Q: The target is a DUF2262 domain-containing protein from Clostridia: MANIIHHAKLGDLCHMKSPQSIHCWHGTITGCEQGFDIILASSNLDVADVDFIADIIQNWKYHEEKALEHIRVKLATQPELFNLSKETGKNASKLKDVPFDCPQFVFYEKQEWAIVFLENGLGVGEPFGVSVNFNGKALTGIYDLSDAEEIEDE

The starting nanobody, numbered sequentially, is: QVQLQESGGGLVQAGGSLRLSCAASGTDLILDNMGWYRQAPGKQREWVAGINFFGKKKYADFVKGRFTISRDNAKNTVFLQMNSLKPEDTAVYYCNRRDLFSPGGDKPWGKGTQVTVSS

Structure prediction before any mutation:
Amino acid sequence: MANIIHHAKLGDLCHMKSPQSIHCWHGTITGCEQGFDIILASSNLDVADVDFIADIIQNWKYHEEKALEHIRVKLATQPELFNLSKETGKNASKLKDVPFDCPQFVFYEKQEWAIVFLENGLGVGEPFGVSVNFNGKALTGIYDLSDAEEIEDE
Amino acid sequence: QVQLQESGGGLVQAGGSLRLSCAASGTDLILDNMGWYRQAPGKQREWVAGINFFGKKKYADFVKGRFTISRDNAKNTVFLQMNSLKPEDTAVYYCNRRDLFSPGGDKPWGKGTQVTVSS
Repeated sequence: MANIIHHAKLGDLCHMKSPQSIHCWHGTITGCEQGFDIILASSNLDVADVDFIADIIQNWKYHEEKALEHIRVKLATQPELFNLSKETGKNASKLKDVPFDCPQFVFYEKQEWAIVFLENGLGVGEPFGVSVNFNGKALTGIYDLSDAEEIEDE
Repeated sequence: QVQLQESGGGLVQAGGSLRLSCAASGTDLILDNMGWYRQAPGKQREWVAGINFFGKKKYADFVKGRFTISRDNAKNTVFLQMNSLKPEDTAVYYCNRRDLFSPGGDKPWGKGTQVTVSS
């Protein structure tokens, strides 16, 4: 399984290749239990922006806080996207701490990336969690990673 | 396009076991989140178990302890081992995949595999 690669900027990386030729490099972030992953359809790590990745993981708490605030806004304005009532979303948006946790940082090519919150106090996104997706510093979406389209039979 | 094929269902007596399989075909990407869901007649579909691409497993409260999800990356296949089956487990079981490269996309559901547990 593991090829350990020492990267000057990213630290030690555990490299895995899937049978479908997807490559994953897993690294650690001090203070962030889930760490980070770089996932590419290429064996060439240089298709990712490694300097950008290093900057994000070094400042991971700041980026987690920004992602949580994006979730707060969505809870207040569009709670139905989480299958929550308007009242539940509004109440959750007013909590001191937005109740999403266990952040996992995921990076793709260039500056595409996401923070996946694997746990939350609202029961949304089971079993896979909620992702906040970015390109560079721009939000591109918030997704319930487990939302399966229902069969339309009324 | 990624195609998922469920198999392994059947008729079994209460207390019995079944092993469901979900095979991905072609040059598919199986590195994403994989889940098992079920739908009984007249009920909404519910998640049963999930395994994320790191291997973290989660189970719905009603099946925890009886079912085990696993993945064989060499075979591009996800399994659901179902033990101590009860009549209330009777349903069509579906697997589903969420692609981390396209997390906002929807995936069509396949035909599923019927599990029937007699008392």

A: Every structure and change in binding here is predicted, not measured.

Q: The first step pairs G104R and K107T in the binder's CDR3. G104 grazes target Y143, while K107 has no lasting contact. How would you characterise their effect?

A: Favourable: predicted binding improves, and this becomes the working design. R104 packs against target Y143 and E150, while T107 stays clear. Arginine's reach and charge plausibly suit this acidic stretch, though neither mutation is tested alone.

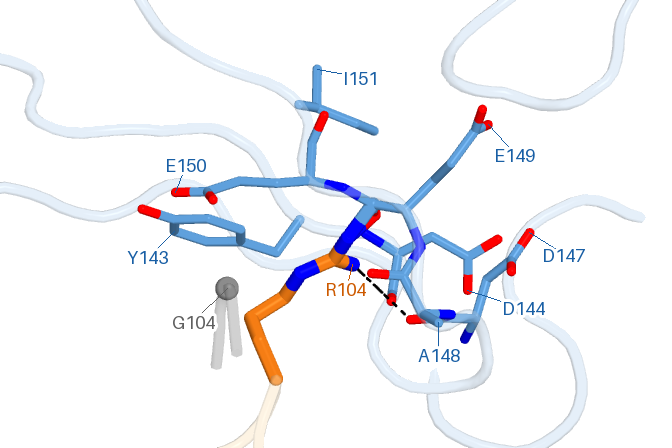
G104R near target Y143 and E150, with the old side chain gray, the new one orange and target residues blue. Here and below, any dashes link polar atoms that lie close in one sampled model; the text counts only contacts that most of the models share.

Q: In CDR1, L31 rests on target S18, I22 and C24. Would L31E be expected to raise or lower binding?

A: Lower it, most likely. No reliable binding position emerges, perhaps because a charge is costly against this largely nonpolar patch.

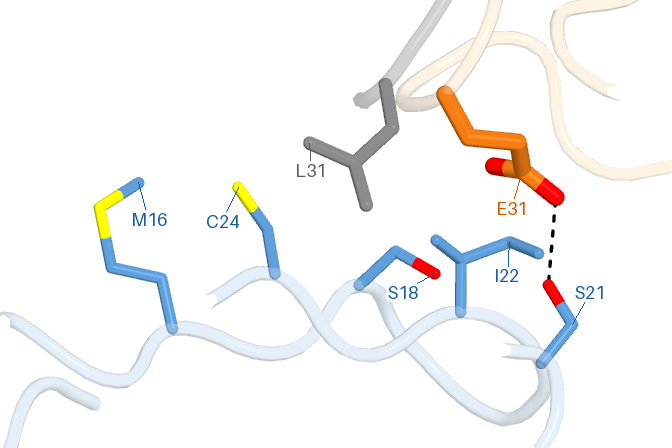
L31E beside target S18, I22 and C24.

Q: D28, also in CDR1, lies against target S18, P19 and Q20. What's D28T likely to do to predicted binding?

A: Likely diminish it. T28 touches only Q20, with a hydrogen bond, while binder I30 picks up target P19. The contacts don't clearly explain the decline.

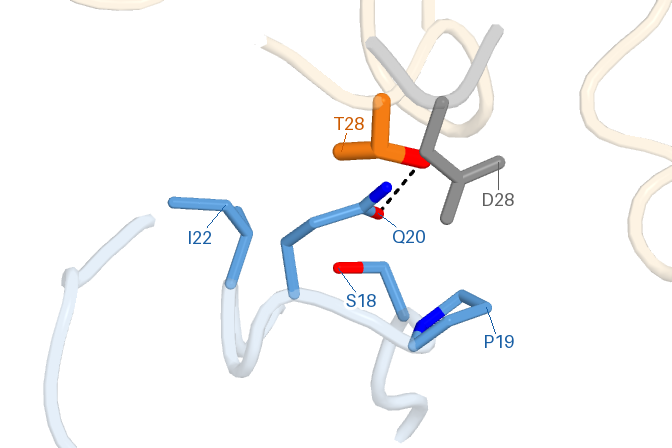
D28T beside target S18, P19 and Q20.

Q: Could L31Y, replacing the leucine on target S18, I22 and C24, give a tighter hold in the model?

A: No, a looser hold is predicted. Y31 packs on target K17 and S18 and hydrogen-bonds to the K17 backbone, but leaves I22 and C24. Binder I30 also loses S18. Leucine seems to fit this patch better than tyrosine or glutamate.

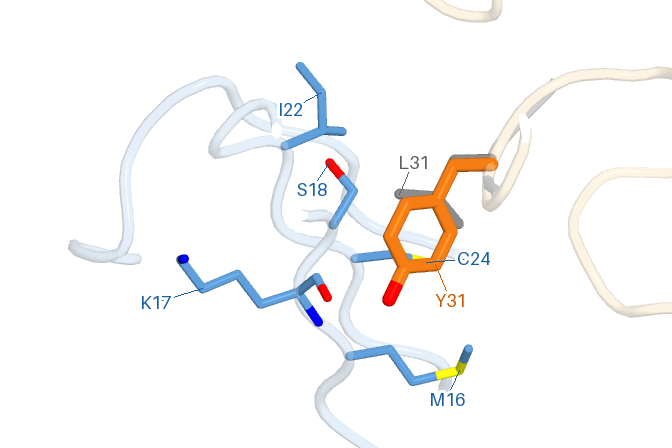
L31Y among target K17, S18, I22 and C24.

Q: N33 in CDR1 packs against target F128. What is the effect of N33T?

A: Strongly unfavourable: predicted binding suffers, and the complex becomes uncertain. Threonine branches close to the backbone and may not reproduce asparagine's fit against the ring.

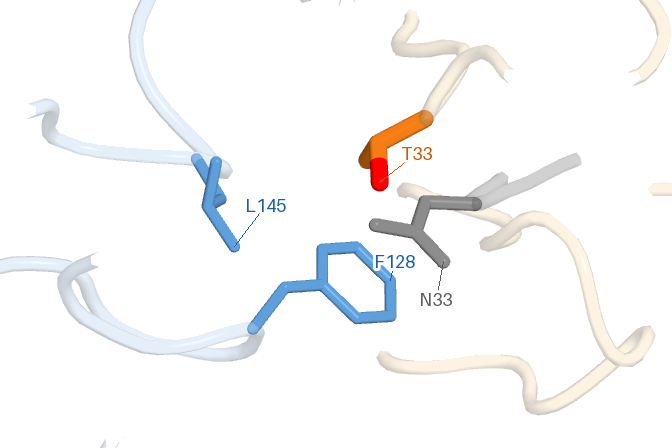
N33T near target F128 and L145.

Q: K58 in CDR2 forms salt bridges with target E119 and E126, hydrogen-bonds to the L118 backbone and packs on P127. Would K58Y be expected to raise or lower binding?

A: Lower it sharply, most likely, with no dependable placement on the target. Tyrosine lacks the positive charge that presumably anchors the binder between those glutamates.

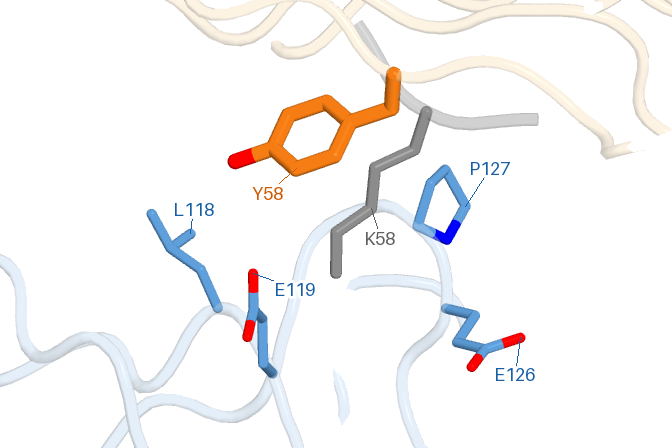
K58Y beside target L118, E119, E126 and P127.

Q: I51 in CDR2 only brushes target F128, while F101 in CDR3 covers target I22, I39, L40 and Y108. What are I51W and F101V together likely to do?

A: Likely diminish predicted binding greatly, leaving no trustworthy arrangement. Tryptophan may crowd the nanobody's own fold, or valine may be too short to reach the target; the pair cannot separate these possibilities.

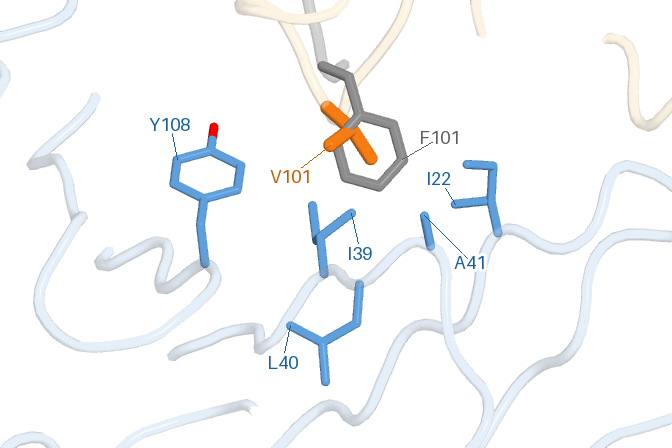
F101V near target I22, I39, L40 and Y108.

Q: G50 in CDR2 sits just within reach of target P127 and F128. Could G50T tighten the modelled hold?

A: No, a far looser hold is expected, and the binder finds no convincing position. Glycine probably leaves room for those rings to approach.

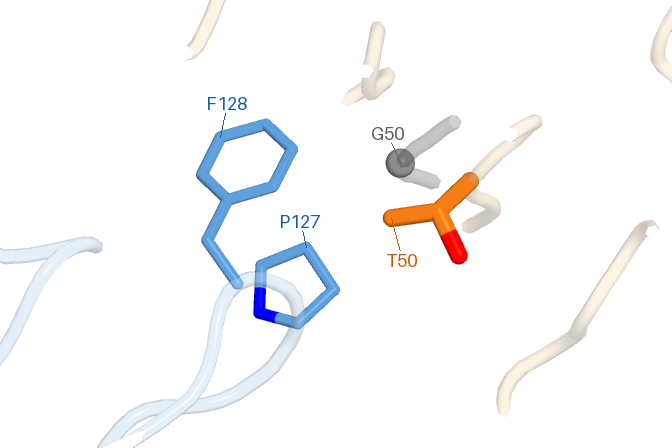
G50T facing target P127 and F128.

Q: R98 in CDR3 packs on target F128, L145 and S146, hydrogen-bonding to the backbone of the latter two. How would you characterise R98G?

A: Very unfavourable: predicted binding suffers, with no credible complex. Removing the side chain presumably forfeits both the packing and the hydrogen bonds.

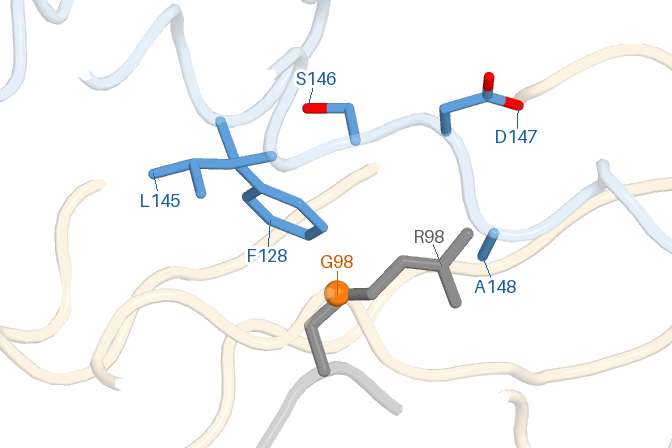
R98G near target F128, L145 and S146.

Q: In the working design, K56 of CDR2 packs only on target L118. Is K56Y predicted to raise or lower binding?

A: Raise it, most likely, so Y56 is carried forward. It packs on target Q34, L118 and E119 and hydrogen-bonds to E119. Elsewhere, binder R98 gains target D147, and binder R104 forms a salt bridge with E150. A broad ring with a polar tip seems well matched to this mixed surface.

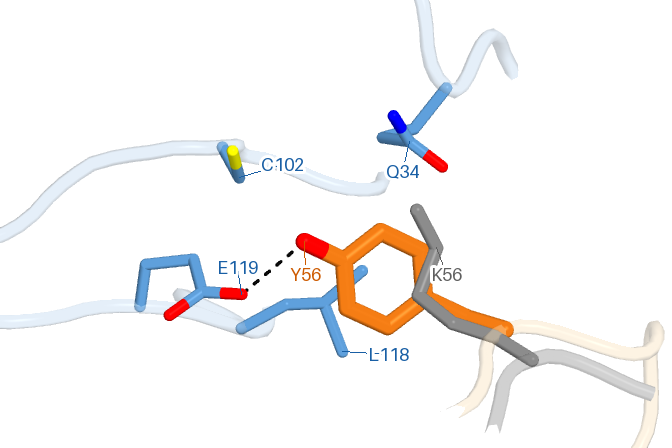
K56Y among target Q34, C102, L118 and E119.

Q: What about G35D with Y56S? G35 in CDR1 skims target F128, and Y56 has those contacts with Q34, L118 and E119.

A: They are expected to diminish binding severely, and the binder's placement becomes unclear. Aspartate may bury a charge near F128, while serine gives up the ring's packing. Either could be responsible.

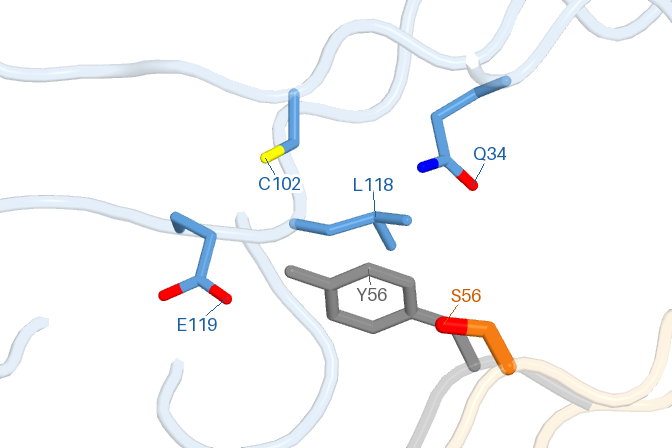
Y56S among target Q34, C102, L118 and E119.

Q: K58 still bridges target E119 and E126. Could K58E give a tighter hold in the model?

A: No, the predicted hold is much looser, without a reliable bound structure. Glutamate would face two like charges, which supports the inference that this site needs a positive one.

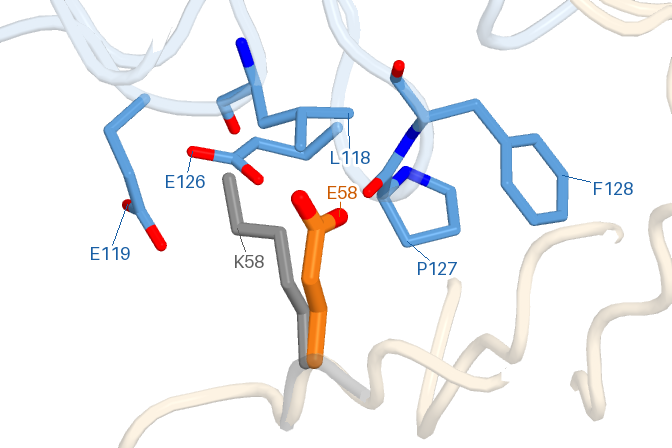
K58E, laid onto the earlier design's pose, near target E119 and E126.

Q: Y56 contacts target Q34, L118 and E119, and F101 contacts target I22, I39, L40 and Y108. What is the effect of Y56R with F101W?

A: Unfavourable: modelled binding suffers. R56 forms a salt bridge with E119 but loses the packing, and W101 trades Y108 for target A41. Binder F54 gains target D37, while binder F53 loses I39 and Q104. The lost packing may outweigh the gains, but neither mutation can be singled out.

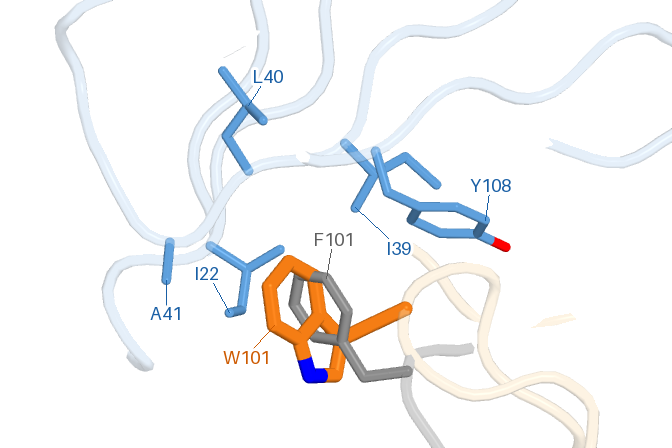
F101W near target I22, I39, L40, A41 and Y108.

Q: Would F101R alone, replacing that ring on target I22, I39, L40 and Y108, be expected to raise or lower binding?

A: Raise it, most likely, and R101 joins the working design. It keeps Y108 and forms salt bridges with target E109 and E112. These apparently outweigh leaving the nonpolar patch, even though binder L31 also loses target C24 and binder R98 loses D147.

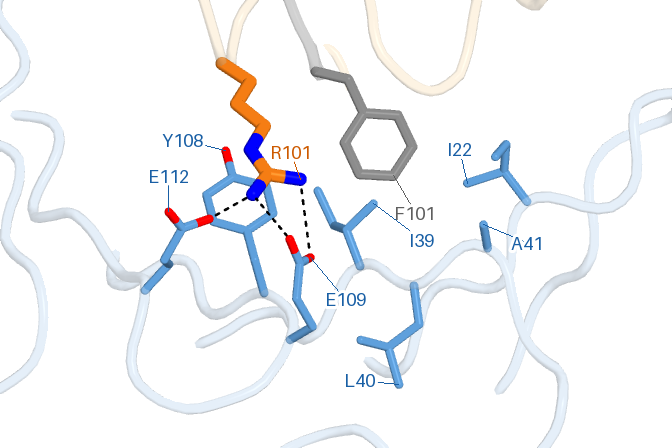
F101R among target I39, Y108, E109 and E112.

Q: K58 contacts target L118, E119, E126 and P127, and P103 in CDR3 rests on target Y143. What are K58I and P103H likely to do?

A: Likely diminish computed binding substantially. H103 keeps Y143 and binder L31 regains target C24, but I58 retains only P127. The missing salt bridges fit the other results at position 58, although P103H may contribute.

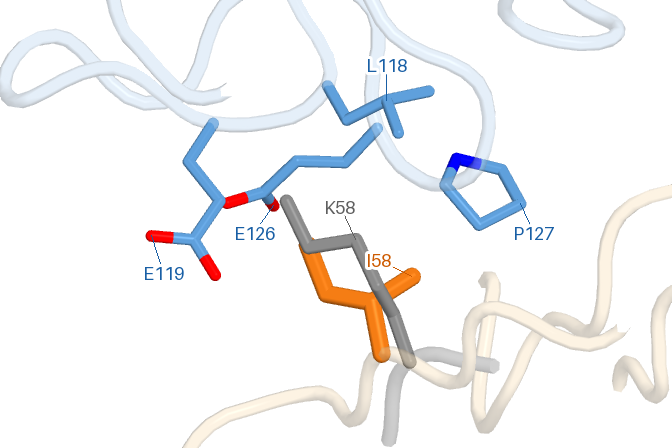
K58I beside target L118, E119, E126 and P127.

Q: Y56 now packs on target Q34, C102, L118 and E119, hydrogen-bonding to E119. R98 packs on target F128 and S146, bonding to the S146 backbone. Could Y56F with R98H tighten the modelled hold?

A: No, a much looser hold is predicted. F56 keeps only L118. H98 touches target L145, S146 and A148 but loses F128, and binder K58 stops packing on E119. Both mutated positions lose their hydrogen bonds, a plausible cause, though their shares are unknown.

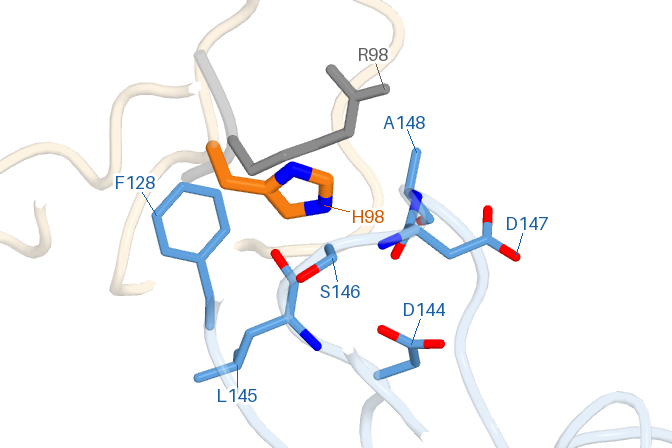
R98H near target F128, L145, S146 and A148.

Q: Which design comes out best overall?

A: The one carrying K56Y, F101R, G104R and K107T. Its predicted binding is far better than the starting nanobody's, with moderate confidence in the modelled interface.

Its sequence is: QVQLQESGGGLVQAGGSLRLSCAASGTDLILDNMGWYRQAPGKQREWVAGINFFGYKKYADFVKGRFTISRDNAKNTVFLQMNSLKPEDTAVYYCNRRDLRSPRGDTPWGKGTQVTVSS

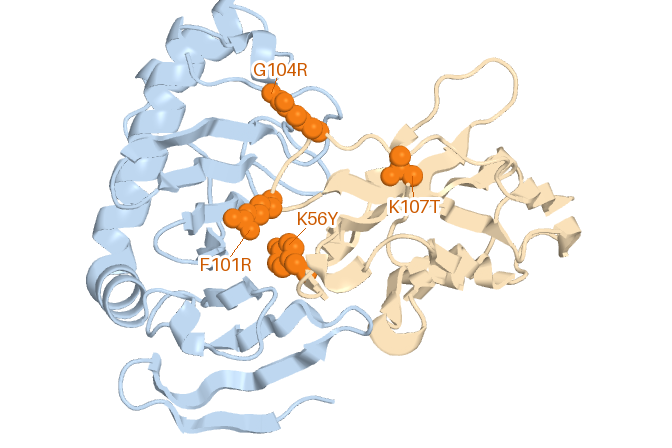
The final complex, with the target pale blue, the binder pale orange and the changed side chains as orange spheres.

Q: What does this target want from a binder?

A: The predictions favour long, positive side chains facing its acidic residues: binder K58 against target E119 and E126, R101 against E109 and E112, and R104, which in the final model pairs with E152. They also favour arginine at binder 98, reaching the target's S146 backbone, and tyrosine at 56, combining packing with a hydrogen bond to E119.

Close packing supplies the rest: binder L31 on target I22 and I39, N33 on F128, and P103 on Y143. Binder W47 on target P127 and F53 and F54 around D37 also contribute contacts, but are never varied.

The predictions argue against removing the positive charge at binder 58, shortening R98, putting glutamate or tyrosine at 31, or placing threonine at 28, 33 or 50. Even a position with hardly any contact, like G50, may need to stay small.